Q: The target is 2-iminobutanoate/2-iminopropanoate deaminase isoform X2, from aphids.

Target sequence: MAGQAVKYGDTVYLSGALGLDVNTGKLVEGGAGPETTKALENIQRILEASQSSFRSVVKTTVLLADIKDGPTVNEIYKQFFVQPYPARAMFQVANLPLGAKIEIEVVAAVNK

Starting nanobody, numbered sequentially: EVQLVESGGGLVQAGGSLRLSCVASGITVEKNSMAWYRQPPGNERDWVATILLKGTIYADSVKGRFTVSRDNAKNTLYLQMNSLEPEDTATYYCWDVKDSIWGQGTLVTVSS

Predicted starting complex, target first:
Amino acid sequence: MAGQAVKYGDTVYLSGALGLDVNTGKLVEGGAGPETTKALENIQRILEASQSSFRSVVKTTVLLADIKDGPTVNEIYKQFFVQPYPARAMFQVANLPLGAKIEIEVVAAVNK
Amino acid sequence: EVQLVESGGGLVQAGGSLRLSCVASGITVEKNSMAWYRQPPGNERDWVATILLKGTIYADSVKGRFTVSRDNAKNTLYLQMNSLEPEDTATYYCWDVKDSIWGQGTLVTVSS
Repeated sequence: MAGQAVKYGDTVYLSGALGLDVNTGKLVEGGAGPETTKALENIQRILEASQSSFRSVVKTTVLLADIKDGPTVNEIYKQFFVQPYPARAMFQVANLPLGAKIEIEVVAAVNK
Repeated sequence: EVQLVESGGGLVQAGGSLRLSCVASGITVEKNSMAWYRQPPGNERDWVATILLKGTIYADSVKGRFTVSRDNAKNTLYLQMNSLEPEDTATYYCWDVKDSIWGQGTLVTVSS
């Protein structure tokens, strides 16, 4: 599990997720593409455990090690979200943990 | 439990083609992100491609030469490799991104 979740009221707040293989504790190889795919799969597991889903996500924050990876990340991101799309911020940061290329933070509603 | 079995490796001359298969059980290839990785002799494992629900991303070194596809009826992932080069020599593994499960691998040797 790459992140943690905190529920408050009808809302769950996820820690930023990395493209971590939870069995090894290492980032998946291949750069931003594979890391984004794995990060979103990790988020899916946390959302499901929190009685939520991608459909219930209201806000995402996408942190990039290099803004030039934005198009690659977007191609993958759009395969996980459906309407209504969450509000989103995407920007480059100086460094990410473990030398990651991407980190994704999510806020979602709990399914009723 | 998830199991992945690769096959189709062998010896091929440079410029040739080969198709690898990965038969899955315990998951459906239709509904899961899947990947191909390879490990050249004496080297670290390299990412090759990731197939998502609606698209596929490729490492730059194989773009235009390799194609990933699914046969949902056979629950099988394919890697079609064209224009093979000696540098493509490796053991090829399929990988279930969500569960972080590897197959046993299939050896491809490209002779000059």

A: All structures and binding changes here are computed predictions rather than measurements.

Q: The first design has threonine, histidine and glutamate in place of the binder's Lys54, Gly55 and Lys98. The first two, in CDR2, meet target Gln79; Lys98, in CDR3, hydrogen-bonds through its backbone to target Lys38 and Arg45. It binds about as well as the start: true or false?

A: False; predicted binding is far worse, with no reliable pose. Glutamate may be repelled by target Glu41, though the mutations cannot be separated.

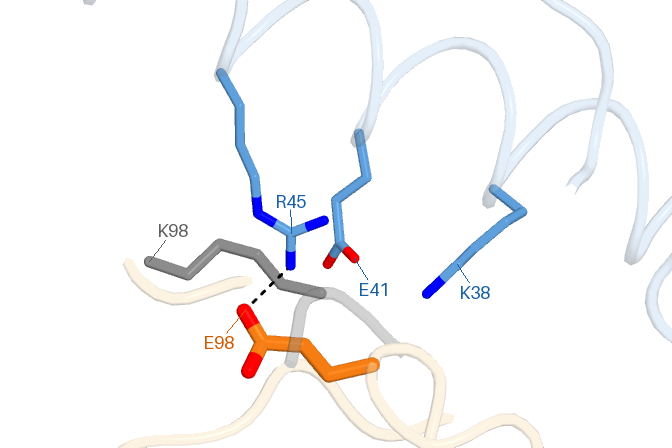
Glutamate in place of Lys98 near target Lys38, Glu41 and Arg45, with old side chain gray, new orange and target blue. The close-ups each come from a single predicted structure, whose polar contacts are dashed; the text goes by what most predictions agree on, which may be fewer bonds.

Q: What happens with isoleucine, phenylalanine and arginine in place of Ser33, Leu52 and Lys98? Ser33, in CDR1, hydrogen-bonds to target Glu41; Leu52, in CDR2, touches target Thr37, Ile76 and Gln79.

A: Predicted binding improves, making this the current lead. Ile33 and Phe52 both reach target Phe80, and Arg98 forms a salt bridge with target Glu48. Covering that aromatic ring plausibly helps.

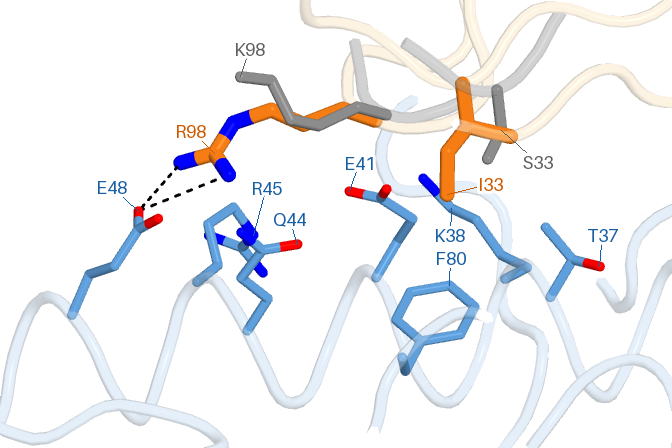
Arginine and isoleucine in place of Lys98 and Ser33, near target Glu41, Glu48 and Phe80.

Q: What are tyrosine, leucine and tryptophan in place of Phe52, Asp99 and Ser100 likely to do? Phe52 covers target Ile76 and Phe80. The CDR3 pair make backbone bonds to target Asn23, and Ser100 also bonds to target Asp21 and Lys38.

A: Likely diminish binding greatly. No dependable pose emerges; bulky groups may suit those polar contacts poorly.

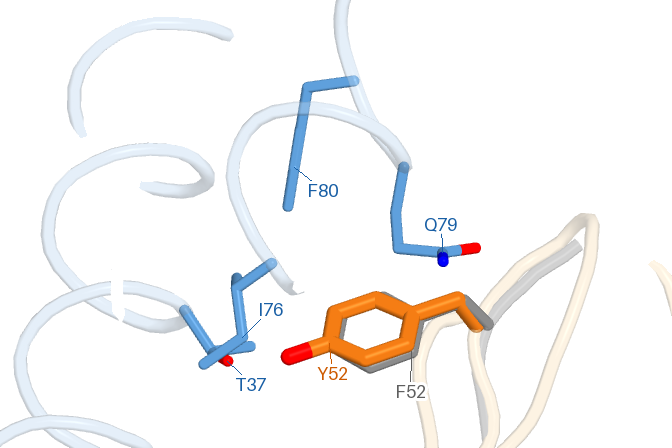
Tyrosine in place of Phe52, overlaid on the earlier pose near target Ile76 and Phe80.

Q: Does valine in place of Thr56, a CDR2 residue without steady target contact, weaken the interaction?

A: No, the predicted interaction is essentially unaffected, probably because valine makes no lasting contact either. Threonine stays.

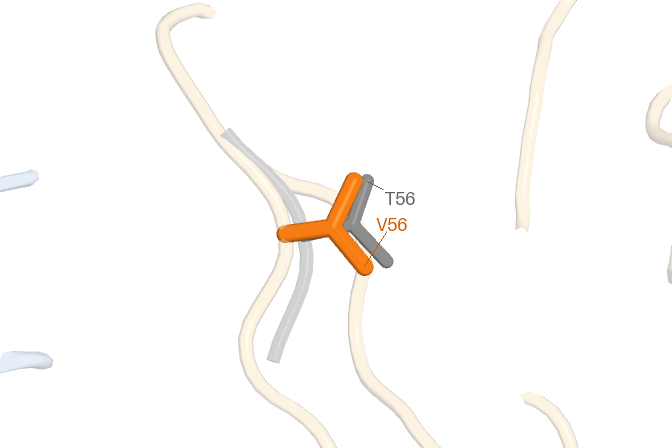
Valine in place of Thr56, with no target residue close enough to draw.

Q: Predict the outcome of leucine, threonine and asparagine in place of Ile33, Ile57 and Arg98. Ile33 touches target Glu41 and Phe80, Ile57 in CDR2 touches target Glu75 and Ile76, and Arg98 pairs with target Glu48.

A: Complex formation is predicted to be strongly disfavoured, without a settled pose. Losing positive charge and nonpolar surface could both contribute.

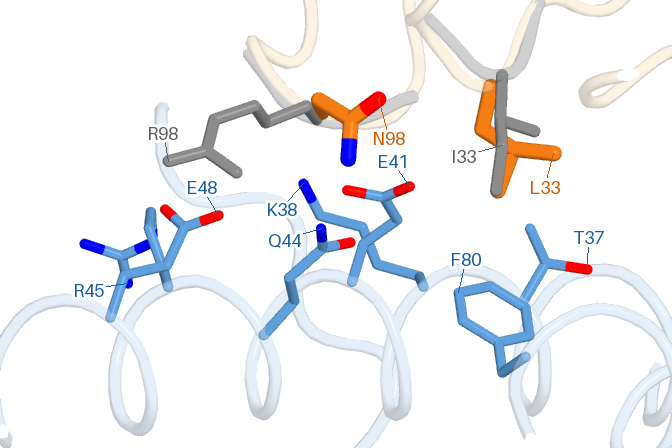
Asparagine and leucine in place of Arg98 and Ile33, overlaid on the earlier pose near target Glu41, Glu48 and Phe80.

Q: Is binding diminished with alanine, isoleucine and arginine in place of Gly55, Val97 and Ser100? Gly55's backbone bonds to target Gln79, Val97 lies against target Thr37, Lys38 and Glu41, and Ser100 bonds to target Asp21, Asn23 and Lys38.

A: Yes, sharply in the prediction, which finds no convincing pose. Every replacement is larger, so crowding is possible.

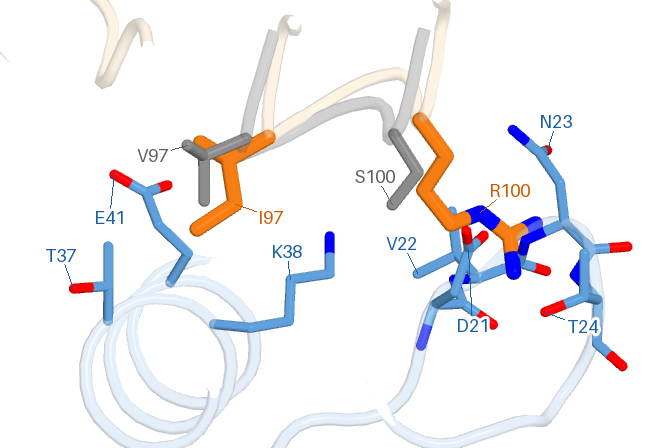
Isoleucine and arginine in place of Val97 and Ser100, overlaid on the earlier pose near target Asp21, Thr37 and Lys38.

Q: Asp99 makes a backbone bond to target Asn23. Leucine in place of Asp99, alone, binds about as well as the current lead: true or false?

A: False; predicted binding is far worse. The binder adopts another pose, with leucine against target Val22, suggesting that a greasy group here upsets the original arrangement.

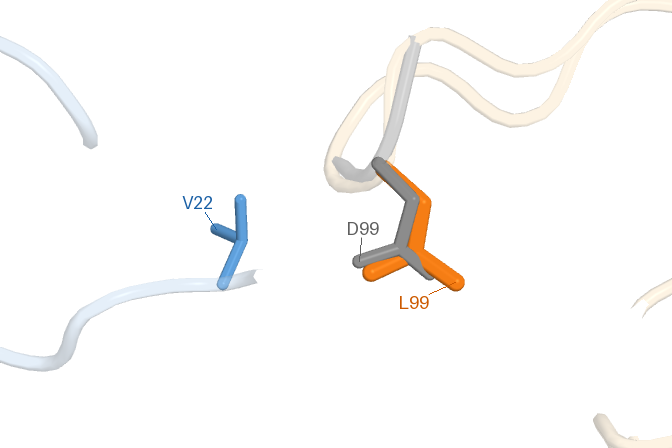
Leucine in place of Asp99 near target Val22, with the old binder overlaid on the new pose.

Q: What happens with serine back in place of Ile33, which touches target Glu41 and Phe80?

A: Predicted binding gets much weaker. Serine regains its hydrogen bond to Glu41 but leaves Phe80, and binder Val97 loses target Thr37. Nonpolar packing appears worth more than that bond.

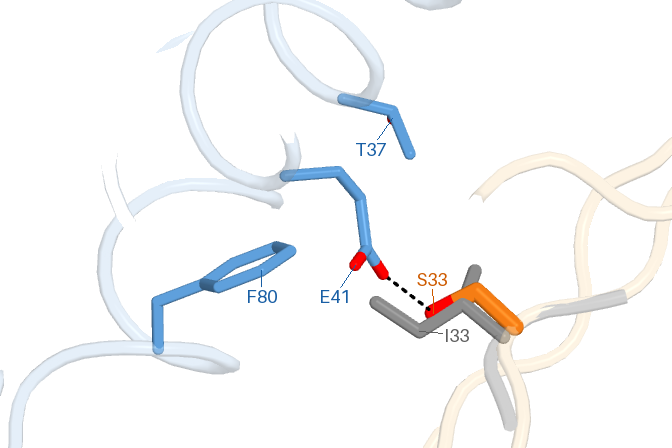
Serine in place of Ile33 near target Thr37, Glu41 and Phe80.

Q: What is tyrosine in place of that same Ile33 likely to do?

A: Likely nothing much. Tyrosine lets go of target Glu41 but still covers Phe80, apparently the more useful contact. Isoleucine stays.

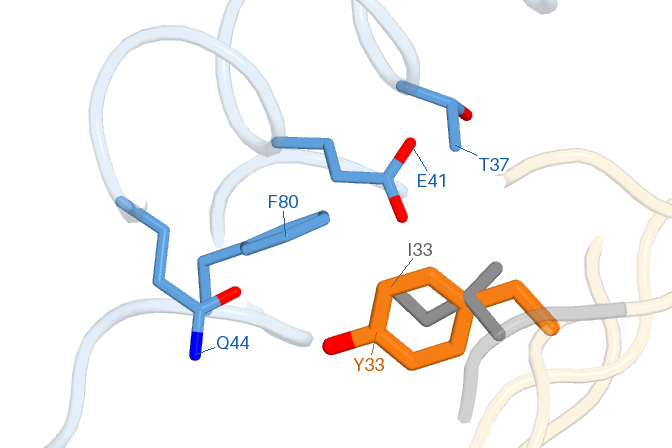
Tyrosine in place of Ile33 near target Glu41 and Phe80.

Q: Do leucine and lysine in place of Phe52 and Ser100 weaken the interaction? Phe52 reaches target Phe80, and Ser100 bonds to target Asp21, Asn23 and Lys38.

A: Yes, severely in the prediction, leaving no trustworthy pose. Leucine may miss Phe80, as it does in the starting design, and the new lysine may repel Lys38.

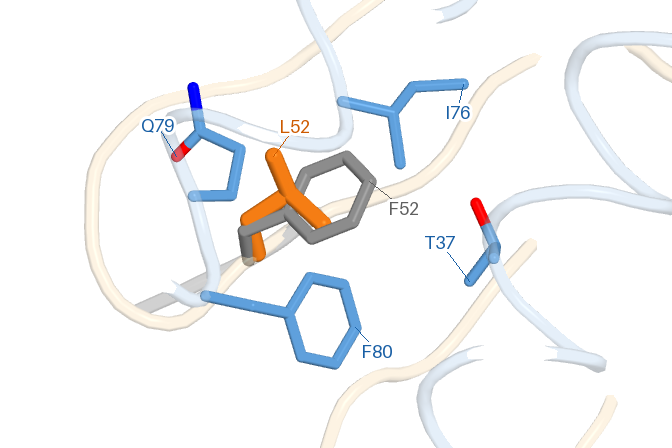
Leucine in place of Phe52, overlaid on the earlier pose near target Ile76 and Phe80.

Q: Predict the outcome of asparagine in place of Asp99, whose backbone bonds to target Asn23.

A: Complex formation is predicted to be favoured, and this becomes the current lead. The backbone bond survives, and binder Arg98 gains a salt bridge with target Glu41, which Ile33 stops touching. Removing the charge while staying polar, unlike leucine, may free the neighbouring arginine.

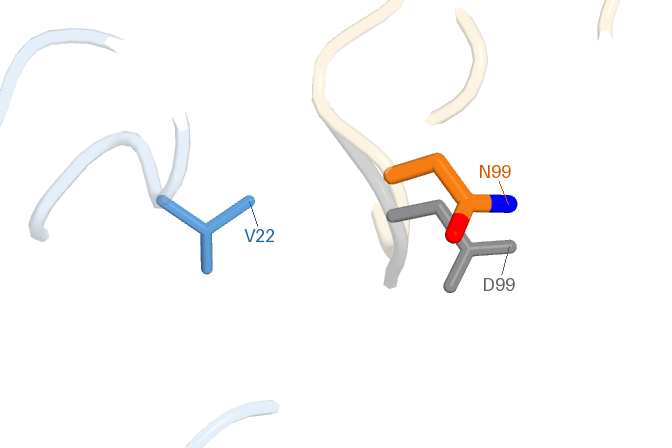
Asparagine in place of Asp99 near target Val22.

Q: Is binding diminished with leucine, tyrosine and valine in place of Ile33, Ile57 and Ser100? These meet, respectively, target Phe80, Glu75 with Ile76, and Asn23.

A: Yes, predicted binding falls steeply, and the pose is unresolved. Tyrosine may be too bulky, but no mutation can be singled out.

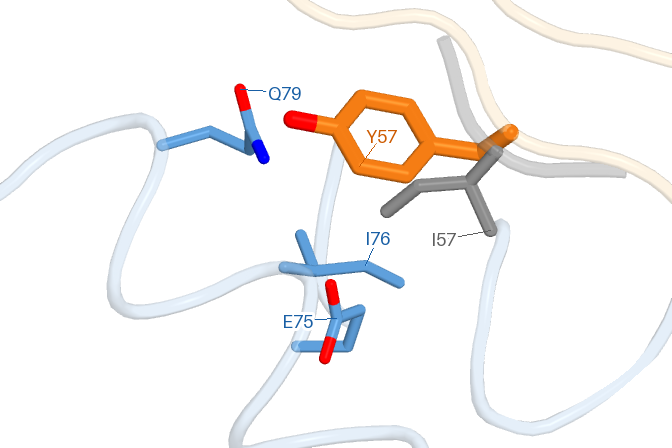
Tyrosine in place of Ile57, overlaid on the earlier pose near target Glu75 and Ile76.

Q: Phe52 rests on target Thr37, Ile76, Gln79 and Phe80. Isoleucine in place of Phe52 binds about as well as the current lead: true or false?

A: False; predicted binding is far worse. Isoleucine touches the same residues, so its contacts alone don't explain this. Perhaps a flat ring fits better; binder Glu44 also approaches the like-charged target Glu29.

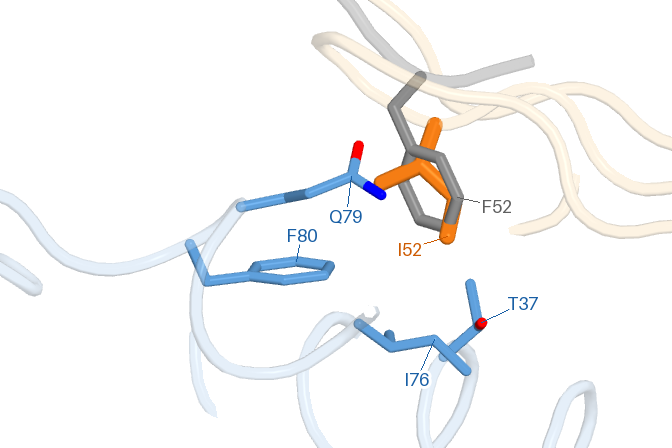
Isoleucine in place of Phe52 near target Thr37, Ile76, Gln79 and Phe80.

Q: What happens with tryptophan in place of Ile33, which touches target Phe80?

A: Predicted binding gets weaker. Tryptophan keeps Phe80 and adds target Glu41 and Gln44, but binder Val97 loses its packing against target Lys38. The site seems to accommodate one ring better than two.

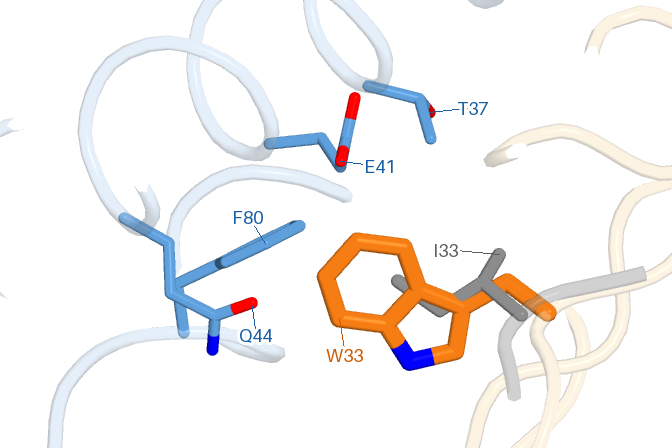
Tryptophan in place of Ile33 near target Glu41, Gln44 and Phe80.

Q: What are tyrosine, isoleucine and asparagine in place of Phe52, Val97 and Ser100 likely to do? Phe52 covers the patch around target Phe80, Val97 touches target Thr37 and Lys38, and Ser100 bonds to target Asn23.

A: Likely diminish binding greatly, despite new hydrogen bonds from Tyr52 to Thr37 and Asn100 to target Asp21. Ile97 loses Thr37, but the cause remains unclear.

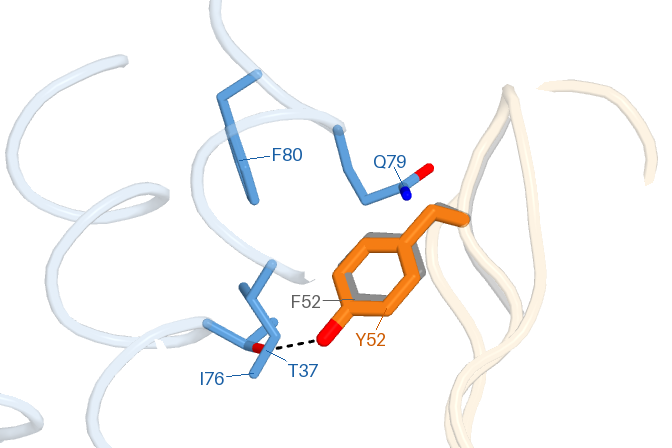
Tyrosine in place of Phe52 near target Thr37, Ile76 and Phe80.

Q: Does leucine in place of Ile57, which lies against target Glu75 and Ile76, weaken the interaction?

A: Yes, drastically in the prediction. The binder relocates, putting leucine against target Lys7, Ser50, Gln51 and Val110. The two side chains are isomers, so branching probably matters.

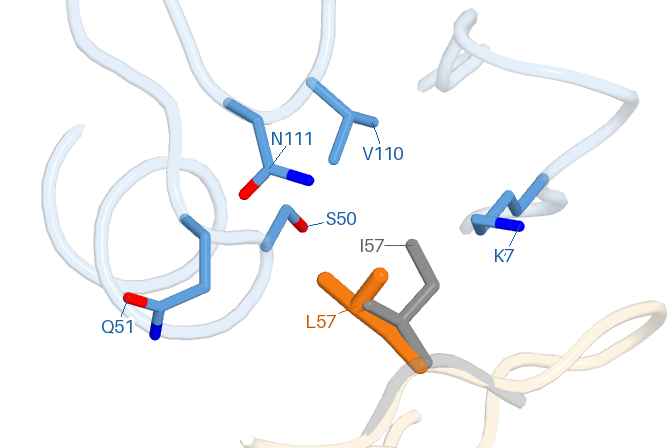
Leucine in place of Ile57 near target Lys7, Ser50, Gln51 and Val110, with the old binder overlaid on the new pose.

Q: Predict the outcome of valine in place of that Ile57, together with proline in place of Ser100, whose backbone bonds to target Asn23.

A: Complex formation is predicted to be favoured, and the current lead takes both mutations. Valine keeps target Glu75 and Ile76, proline only grazes target Asp21, and framework Tyr37 and Trp47 gain target Pro34 and Gly30, respectively. Valine retains isoleucine's branching near the backbone, and proline may stiffen CDR3; either could be responsible.

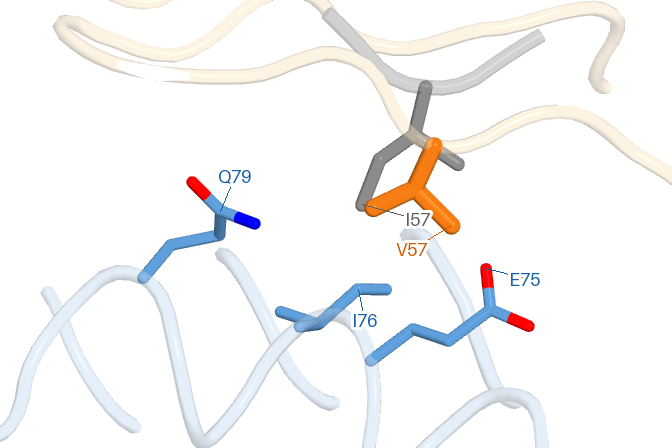
Valine in place of Ile57 near target Glu75, Ile76 and Gln79.

Q: Is binding diminished with tryptophan and valine in place of Ile33 and Phe52? Both old residues touch target Phe80, and Phe52 also covers target Thr37, Ile76 and Gln79.

A: Yes, predicted binding is greatly diminished. Tryptophan spreads onto target Leu40 and Gln44, while valine misses Thr37 and Ile76. Bulk at one position apparently cannot replace the ring at the other.

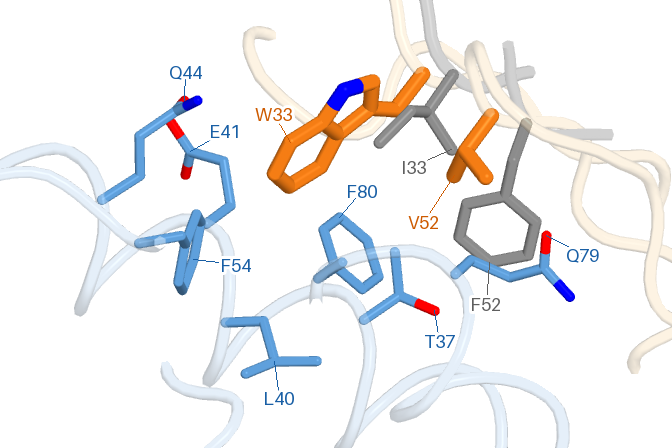
Tryptophan and valine in place of Ile33 and Phe52, near target Leu40, Gln44, Gln79 and Phe80.

Q: Consider serine, isoleucine and serine in place of Ile33, Val57 and Arg98. Ile33 touches target Glu41 and Phe80, Val57 touches target Glu75 and Ile76, and Arg98 pairs with Glu41. This binds about as well as the current lead: true or false?

A: False; predicted binding is far worse, with no credible pose. The serines presumably forfeit both the Phe80 packing and the salt bridge.

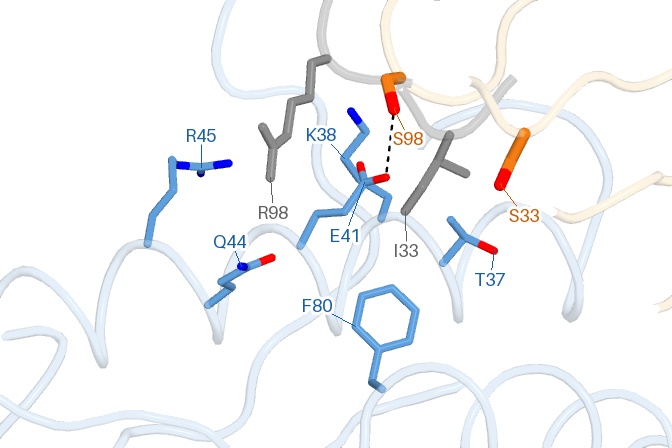
Serine in place of both Arg98 and Ile33, near target Glu41 and Phe80.

Q: Which design is best overall?

A: The one carrying Ile33, Phe52, Val57, Arg98, Asn99 and Pro100. It has a confidently modelled interface and is predicted to bind far better than the start.

Final sequence: EVQLVESGGGLVQAGGSLRLSCVASGITVEKNIMAWYRQPPGNERDWVATIFLKGTVYADSVKGRFTVSRDNAKNTLYLQMNSLEPEDTATYYCWDVRNPIWGQGTLVTVSS

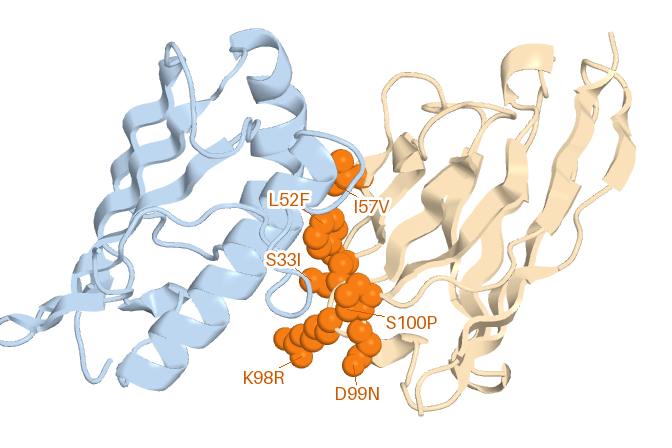
The final complex, with target pale blue, binder pale orange and side chains differing from the start as orange spheres.

Q: What does this target want from a binder?

A: The predictions favour nonpolar cover for the helical patch around target Thr37, Ile76 and Phe80: phenylalanine at binder position 52, isoleucine or tyrosine at 33, and valine or isoleucine at 57. In CDR3, they favour Val97 against target Thr37, Arg98 paired with target Glu41, and neutral, polar asparagine at 99. Proline suits 100, at least alongside Val57.

The framework contributes too. Binder Tyr37 and Trp47, with CDR3's Trp95, cover the target between Val28 and Pro34, while binder Arg45 and Lys63 pair with target Glu29 and Glu75, respectively.

The predictions argue against serine or tryptophan at 33, isoleucine at 52, and leucine at 57 or 99. Removing the positive charge at 98 and adding large side chains at 100 also look risky, though both appear only alongside other mutations.